Mutating a minibinder against the KH-like domain of GTPase Der

The target is the KH-like domain of GTPase Der from Pelodictyon phaeoclathratiforme.

Target sequence: RKISTSVLNKFLEEALSHTHPSTKSGKELKIKYMTQINAAWPVFAFFCNDPLLVQANFRKFLENKLREHFSLEGVPISMRFMQK

Starting binder sequence: DKEIIEKIKEVDKLLKKYRKLVEEGGDYKDNLKKLISAEREFASTYFEKTGNEGRQVFFNMLADMGEDVLETGEPFLFEDASDDIEEIIDEYEN

Structure prediction before any mutation:
Amino acid sequence: RKISTSVLNKFLEEALSHTHPSTKSGKELKIKYMTQINAAWPVFAFFCNDPLLVQANFRKFLENKLREHFSLEGVPISMRFMQK
Amino acid sequence: DKEIIEKIKEVDKLLKKYRKLVEEGGDYKDNLKKLISAEREFASTYFEKTGNEGRQVFFNMLADMGEDVLETGEPFLFEDASDDIEEIIDEYEN
Repeated sequence: RKISTSVLNKFLEEALSHTHPSTKSGKELKIKYMTQINAAWPVFAFFCNDPLLVQANFRKFLENKLREHFSLEGVPISMRFMQK
Repeated sequence: DKEIIEKIKEVDKLLKKYRKLVEEGGDYKDNLKKLISAEREFASTYFEKTGNEGRQVFFNMLADMGEDVLETGEPFLFEDASDDIEEIIDEYEN
């Protein structure tokens, strides 16, 4: 049920290895870590330099990658971006 | 708040000892179990007193990574945690 934090961070590194998401301000969005919060459904927290830089298209890109990699198609999930 | 500073200093101490044991090839398991417990206690106390969910989630994530190390036997040094720990200590000592 819970995906280990180590597995999630290997996924994160791979998912972002070829992608540098654009932002409105021109600042680079940097996501350092992710983890799964203990909840009734899968909730993923991402630690980044500025959560306000996360645009809808990039959020969707991460969601699609996450669902594909962990077989979460049709599963309700939540994604939260937190400043580190 | 004395409780916050005492708990974060305990995390700091256990983390430094953990790193030393890993670097020396020593048996880190007992120290790592103590570190995990200290991280969870700090996360809970800090959130209760401050409402800072981000730090609560972060220190619980560190504890989860520690549990992964216990399971896999592949130690992770948590190098980025020092910045957060130092920042918290500075906030309460100034």

Every structure and binding effect here is computed rather than measured.

Design 1 puts asparagine in place of Met65, a residue in the binder's third helix that rests against target Thr5. The mutation is predicted to hurt binding, and the starting sequence remains the working design. The binder can no longer be placed reliably on the target, possibly because a short, polar amide is a poor substitute for methionine's nonpolar contact.

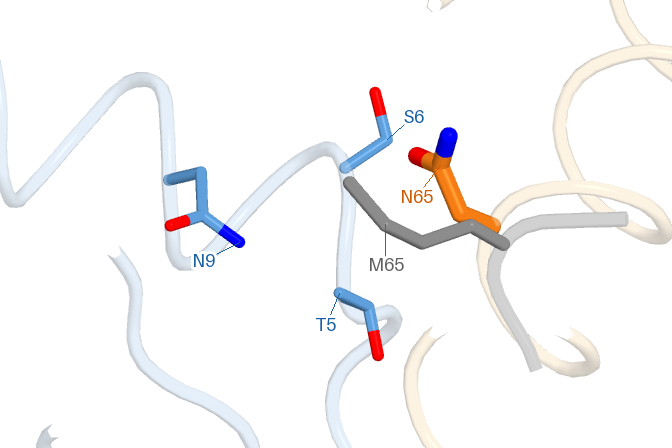
Asparagine in place of binder Met65 near target Thr5, Ser6 and Asn9, with the old side chain gray, the new one orange and target residues blue. Each close-up shows one of several predicted models, with close polar atoms joined by dashes; the text follows the consensus of the predictions, so the two can differ.

Design 2 has proline in place of Glu53 and valine in place of Asp68, both in helix 3. Glu53 forms a salt bridge with target Arg80, while Asp68 hydrogen-bonds to target Ser6 and the backbone of Thr5 and Ser6. Relative to the working design, the pair greatly weakens the predicted association and is dropped. No dependable complex emerges. Both mutations remove polar partners for the target, and proline may also distort the helix.

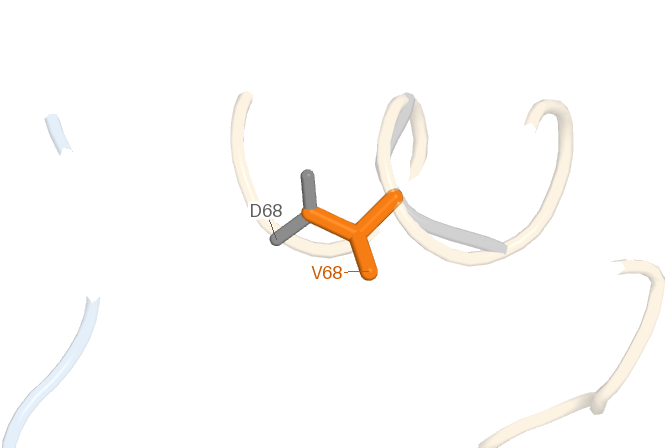
Valine in place of binder Asp68, with the old binder laid onto the new pose and no target residue near enough to draw.

Design 3 puts isoleucine in place of Glu10, which lies in helix 1 and has no lasting contact with the target. With this mutation, affinity will probably stay put, so it is not kept. Ile10 also stays off the interface. Elsewhere, binder Glu74 gains a salt bridge to target Lys10, and binder Met61 loses touch with target Thr5.

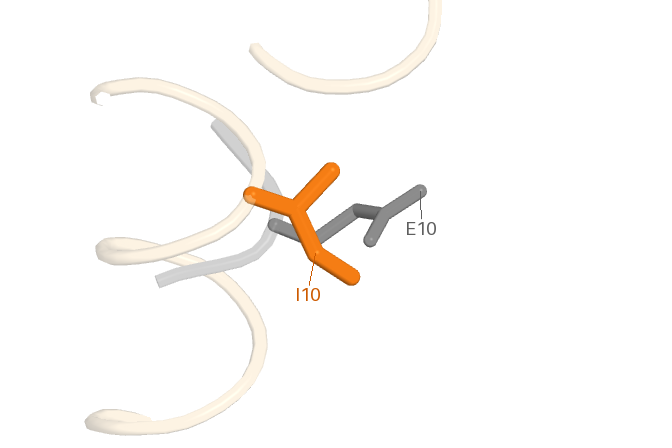
Isoleucine in place of binder Glu10, with no target residue close enough to show.

Design 4 brings us to glutamate in place of Asn31, a helix 2 residue without a steady target partner. Predicted binding does not change, and Asn31 stays. The glutamate finds no partner either, which may explain the indifference, although binder Met61, Asp68 and Asp80 lose some contact with the target.

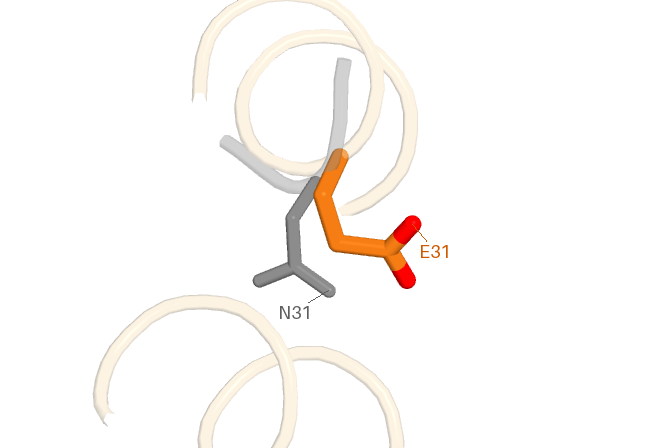
Glutamate in place of binder Asn31, with no target residue in range.

Design 5 has isoleucine in place of Val57, which sits in helix 3 against target Ile37, Phe47 and Met82. Compared with the working design, the modelled association is unaltered, and the mutation is set aside. Isoleucine meets the same residues, suggesting that this hydrophobic patch accepts either branched side chain.

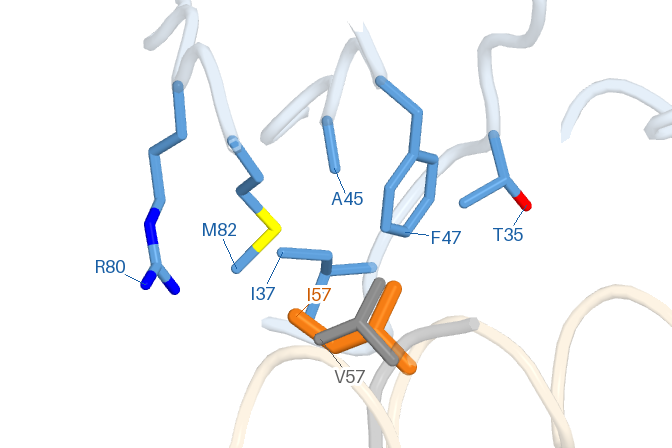
Isoleucine in place of binder Val57, facing target Ile37, Phe47 and Met82.

Design 6 combines isoleucine in place of Met61 with asparagine in place of Met65. Met61, in helix 3, lies against target Thr5, Tyr33, Thr35 and Phe47, and Met65 also touches Thr5. With both mutations, affinity is expected to fall sharply, and neither is kept. The bound arrangement becomes uncertain. Asn65 is already harmful alone, and the further loss suggests that a stiff, branched isoleucine cannot fill the space that flexible Met61 occupies.

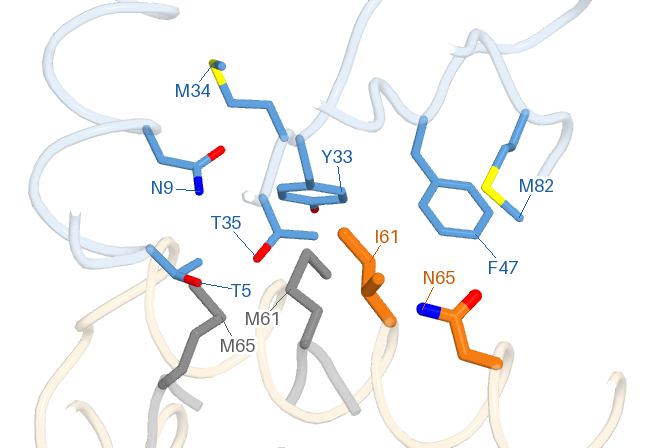
Isoleucine and asparagine in place of binder Met61 and Met65, near target Thr5, Tyr33, Thr35 and Phe47.

For design 7, consider serine in place of Gly54, a helix 3 residue that only grazes target Phe47 and Met82. It is predicted to help binding slightly, and this becomes the working design. Ser54 brushes the same residues and also target Gln83. A small side chain may fill a little empty space, and serine generally suits a helix somewhat better than glycine.

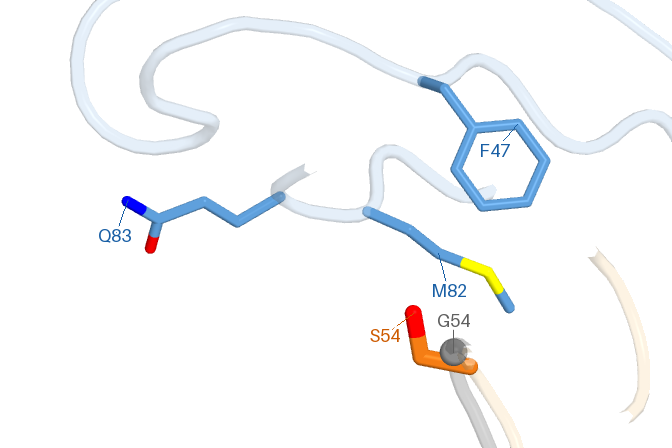
Serine in place of binder Gly54, beside target Phe47, Met82 and Gln83.

Design 8 puts isoleucine in place of Phe58 and glycine in place of Asp68. Phe58, in helix 3, nestles against target Tyr33, Phe47 and Lys84, while Asp68 hydrogen-bonds to target Ser6. Relative to the working design, the computed association is far weaker, and both mutations are discarded. There is no trustworthy complex to inspect. Losing the aromatic ring, losing the hydrogen bonds and loosening the helix with glycine could each contribute.

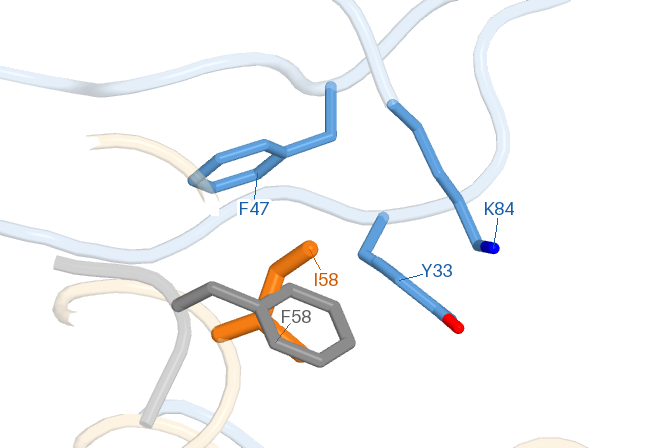
Isoleucine in place of binder Phe58, with target Tyr33, Phe47 and Lys84.

Design 9 has leucine in place of both Arg19 and Met65. Arg19, in helix 1, makes no steady target contact, and Met65 leans on target Thr5. With these mutations, predicted affinity rises greatly, and both enter the working design. Leu19 stays off the interface, while Leu65 touches target Thr5 and Ser6. Binder Arg55 gains a hydrogen bond to the backbone of target Lys84, and the backbone of binder Ala81 bonds to target Tyr33 as binder Asp80 lets go of it. Given the result with asparagine, position 65 seems to prefer a nonpolar side chain, but the gain cannot be assigned to either leucine alone.

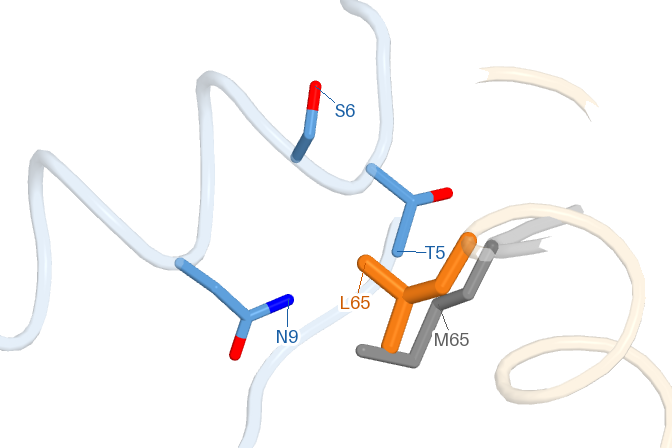
Leucine in place of binder Met65, near target Thr5, Ser6 and Asn9.

Design 10 turns to leucine in place of Val11, in helix 1, and glutamate in place of Ile85, in helix 4. Neither original residue has a regular target partner. The pair badly hurts predicted binding and is dropped. The new residues also lack partners, but binder Phe58 loses target Lys84, and binder Arg55 trades its hydrogen bond to that lysine for a close approach of like charges. The mutations may disturb the binder's own packing and so shift the interface.

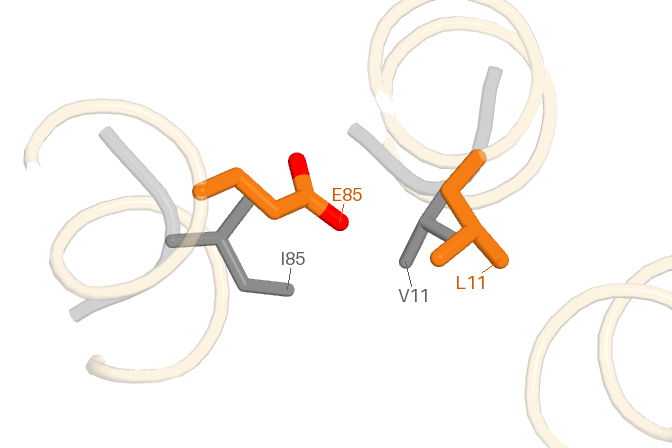
Leucine and glutamate in place of binder Val11 and Ile85, with no target residue near enough to draw.

Design 11 puts lysine in place of Phe76, a loop residue with no persistent target contact. Against the working design, the predicted association is about the same, so Phe76 stays. Lys76 comes close to target Lys10, but the repulsion appears to cost little, perhaps because both flexible side chains can turn toward water.

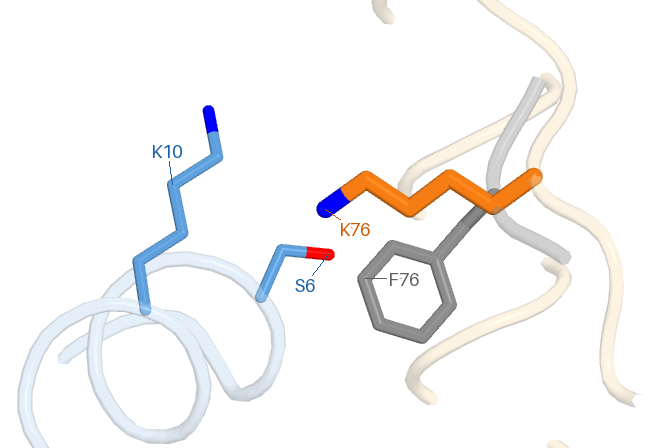
Lysine in place of binder Phe76, with target Ser6 and Lys10.

Design 12 has alanine in place of Ser44 and asparagine in place of Asp64. Ser44, in helix 2, is off the interface, and Asp64, in helix 3, forms a salt bridge with target Lys2. With this pair, affinity is expected to hold steady, and neither is adopted. Ala44 stays clear, and Asn64 only skims target Lys2, Thr5 and Thr35. The salt bridge therefore looks dispensable, unless the alanine offsets its loss.

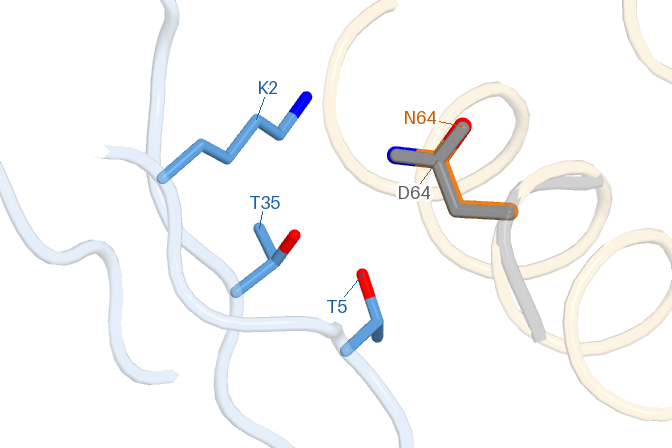
Asparagine in place of binder Asp64, near target Lys2, Thr5 and Thr35.

In design 13, take aspartate in place of Glu53 and tryptophan in place of Phe58. Glu53 pairs with target Arg80, and Phe58 contacts target Tyr33, Phe47 and Lys84. Modelled binding does not change appreciably, and the working design stands. Asp53 keeps the salt bridge and Trp58 keeps the same neighbours, probably because the acidic and aromatic characters are preserved.

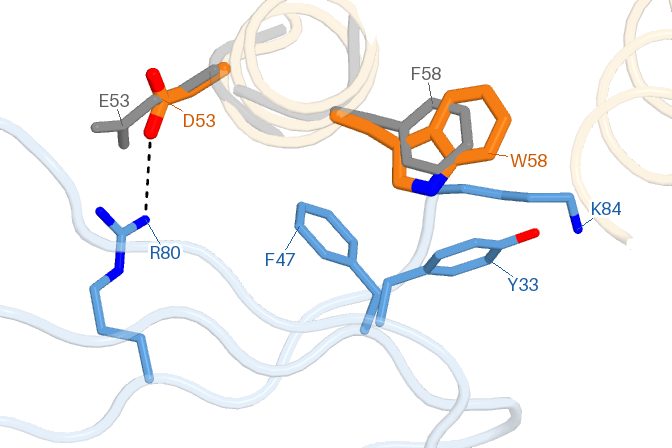
Tryptophan and aspartate in place of binder Phe58 and Glu53, with target Tyr33, Phe47, Arg80 and Lys84.

Design 14 puts alanine in place of Gln56 and aspartate in place of Glu74. Gln56, in helix 3, has no steady target partner, and Glu74, in the loop, lightly touches target Lys10. Relative to the working design, the pair leaves the computed association much as it is and is not retained. Ala56 remains out of contact and Asp74 still just reaches that lysine, so both positions seem peripheral.

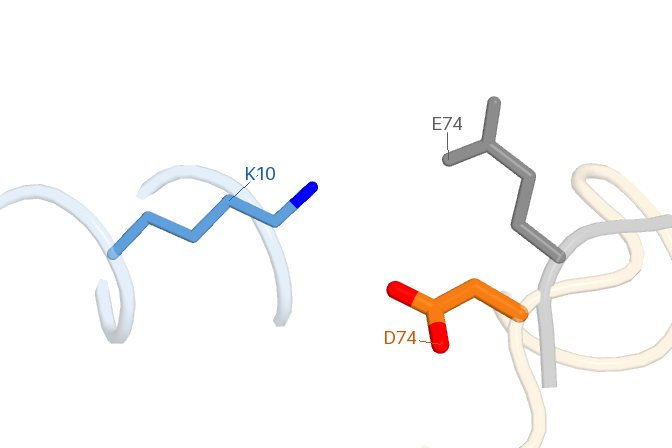
Aspartate in place of binder Glu74, beside target Lys10.

Design 15 has glutamate in place of Ser82, a helix 4 residue with no lasting target contact. With this mutation, affinity is predicted to decrease, so Ser82 stays. Glu82 does not engage the target either, and direct contacts do not explain the loss. The effect may be indirect: amid a rearrangement nearby, binder Asp84 loses a hydrogen bond to target Tyr33, and binder Arg55 and Glu87 lose polar links to target Lys84.

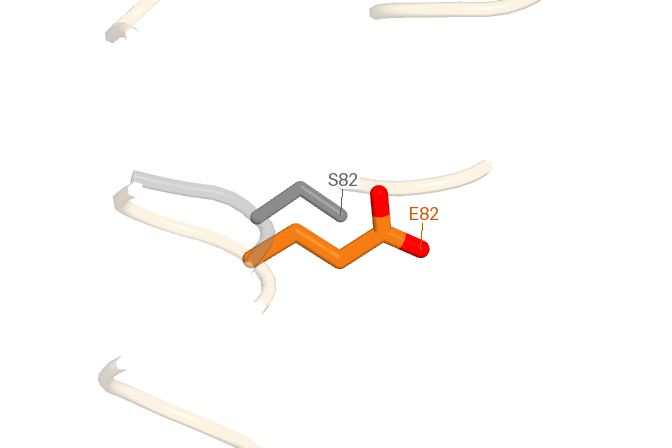
Glutamate in place of binder Ser82, with no target residue close enough to show.

Design 16 brings isoleucine in place of Val57 and valine in place of Ala81. Val57 now rests only on target Phe47, and Ala81, in helix 4, hydrogen-bonds through its backbone to target Tyr33. The pair helps predicted binding and joins the working design. Ile57 spans target Ile37, Phe47 and Met82, while Val81 presses against target Tyr33. Binder Ser54 also bonds to the backbone of target Gln83, and binder Met61 and Leu65 reach target Met34 and Tyr33, respectively. Fuller hydrophobic packing is a likely reason. Since Ile57 alone is neutral in design 5, the gain may come from Val81, the combination or the changed background.

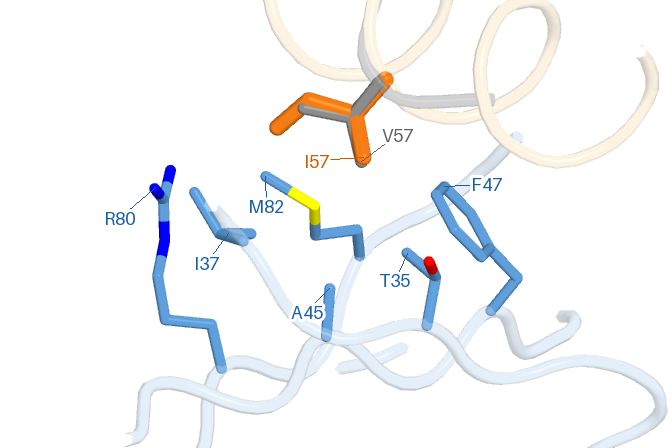
Isoleucine in place of binder Val57, among target Thr35, Ile37, Phe47 and Met82.

Design 17 puts tyrosine in place of Arg55 and leucine in place of Glu79. Arg55, in helix 3, now only brushes target Lys84. Glu79, in the loop, lies along target Lys32 in a salt bridge and hydrogen-bonds through its backbone to target Tyr33. Relative to the working design, the pair weakens the predicted association and is dropped. Tyr55 settles against target Lys84, but Leu79 holds no steady contact. Losing the glutamate's interactions plausibly outweighs whatever the tyrosine adds.

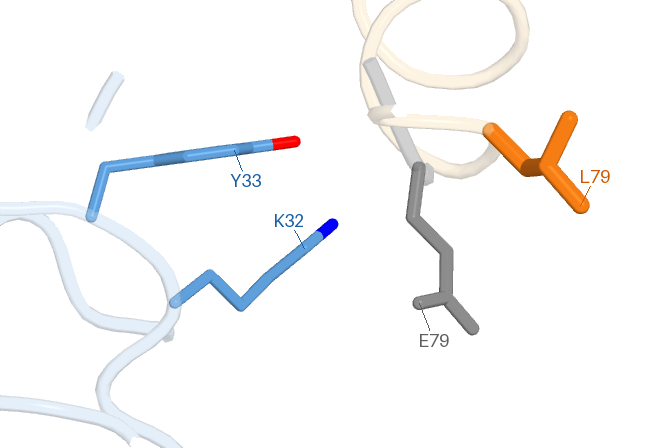
Leucine in place of binder Glu79, with target Lys32 and Tyr33.

Design 18 has valine in place of Ile89, a helix 4 residue off the interface. With this mutation, computed affinity stays put, and it is not carried forward. Val89 also has no target partner. The salt bridge from binder Asp64 to target Lys2 disappears, again suggesting that it matters little.

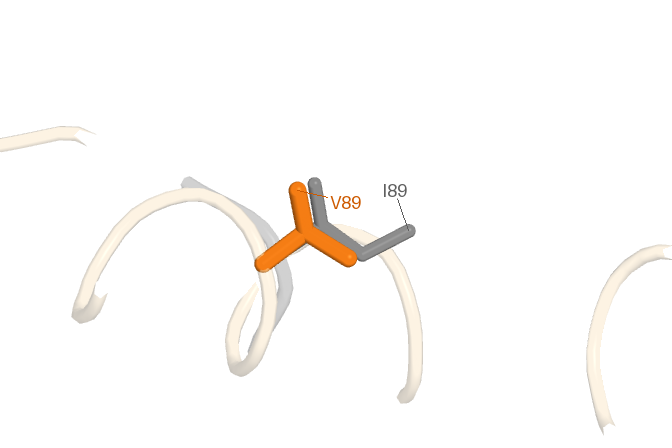
Valine in place of binder Ile89, with no target residue in range.

The best design overall is design 16, which carries Leu19, Ser54, Ile57, Leu65 and Val81. It is predicted to bind far better than the starting binder, and its interface is modelled with confidence.

Final binder sequence: DKEIIEKIKEVDKLLKKYLKLVEEGGDYKDNLKKLISAEREFASTYFEKTGNESRQIFFNMLADLGEDVLETGEPFLFEDVSDDIEEIIDEYEN

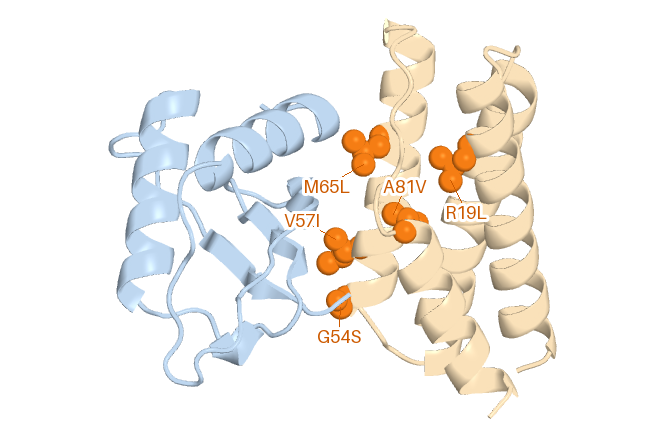
The final complex, with the target pale blue, the binder pale orange and the side chains that differ from the start as orange spheres.

The predictions favor a binder whose third helix lays a hydrophobic face across the target's strands, around Tyr33, Ile37, Phe47 and Met82. That face has a branched aliphatic residue at binder position 57, an aromatic ring at 58 and methionine at 61, with a small serine at 54 adding a slight benefit. Leucine at 65 extends it to target Thr5 and Ser6, and valine at 81 helps cover target Tyr33, though each improves the prediction in the company of another mutation.

Around this core, the favored design keeps acidic side chains: binder Glu53 for target Arg80, Asp68 for target Ser6, Glu79 for target Lys32 and Asp84 for target Lys84. Aspartate also appears to serve at 53, and the charge at 64 seems optional.

The predictions argue against asparagine at binder position 65 and glutamate at 82. From paired mutations, they also caution against proline or glycine in helix 3, isoleucine at 58 or 61, and removing the acids at 53, 68 or 79. Hydrophobic binder residues such as Val11 and Ile85 also deserve care, since they may hold the binding face in shape without touching the target.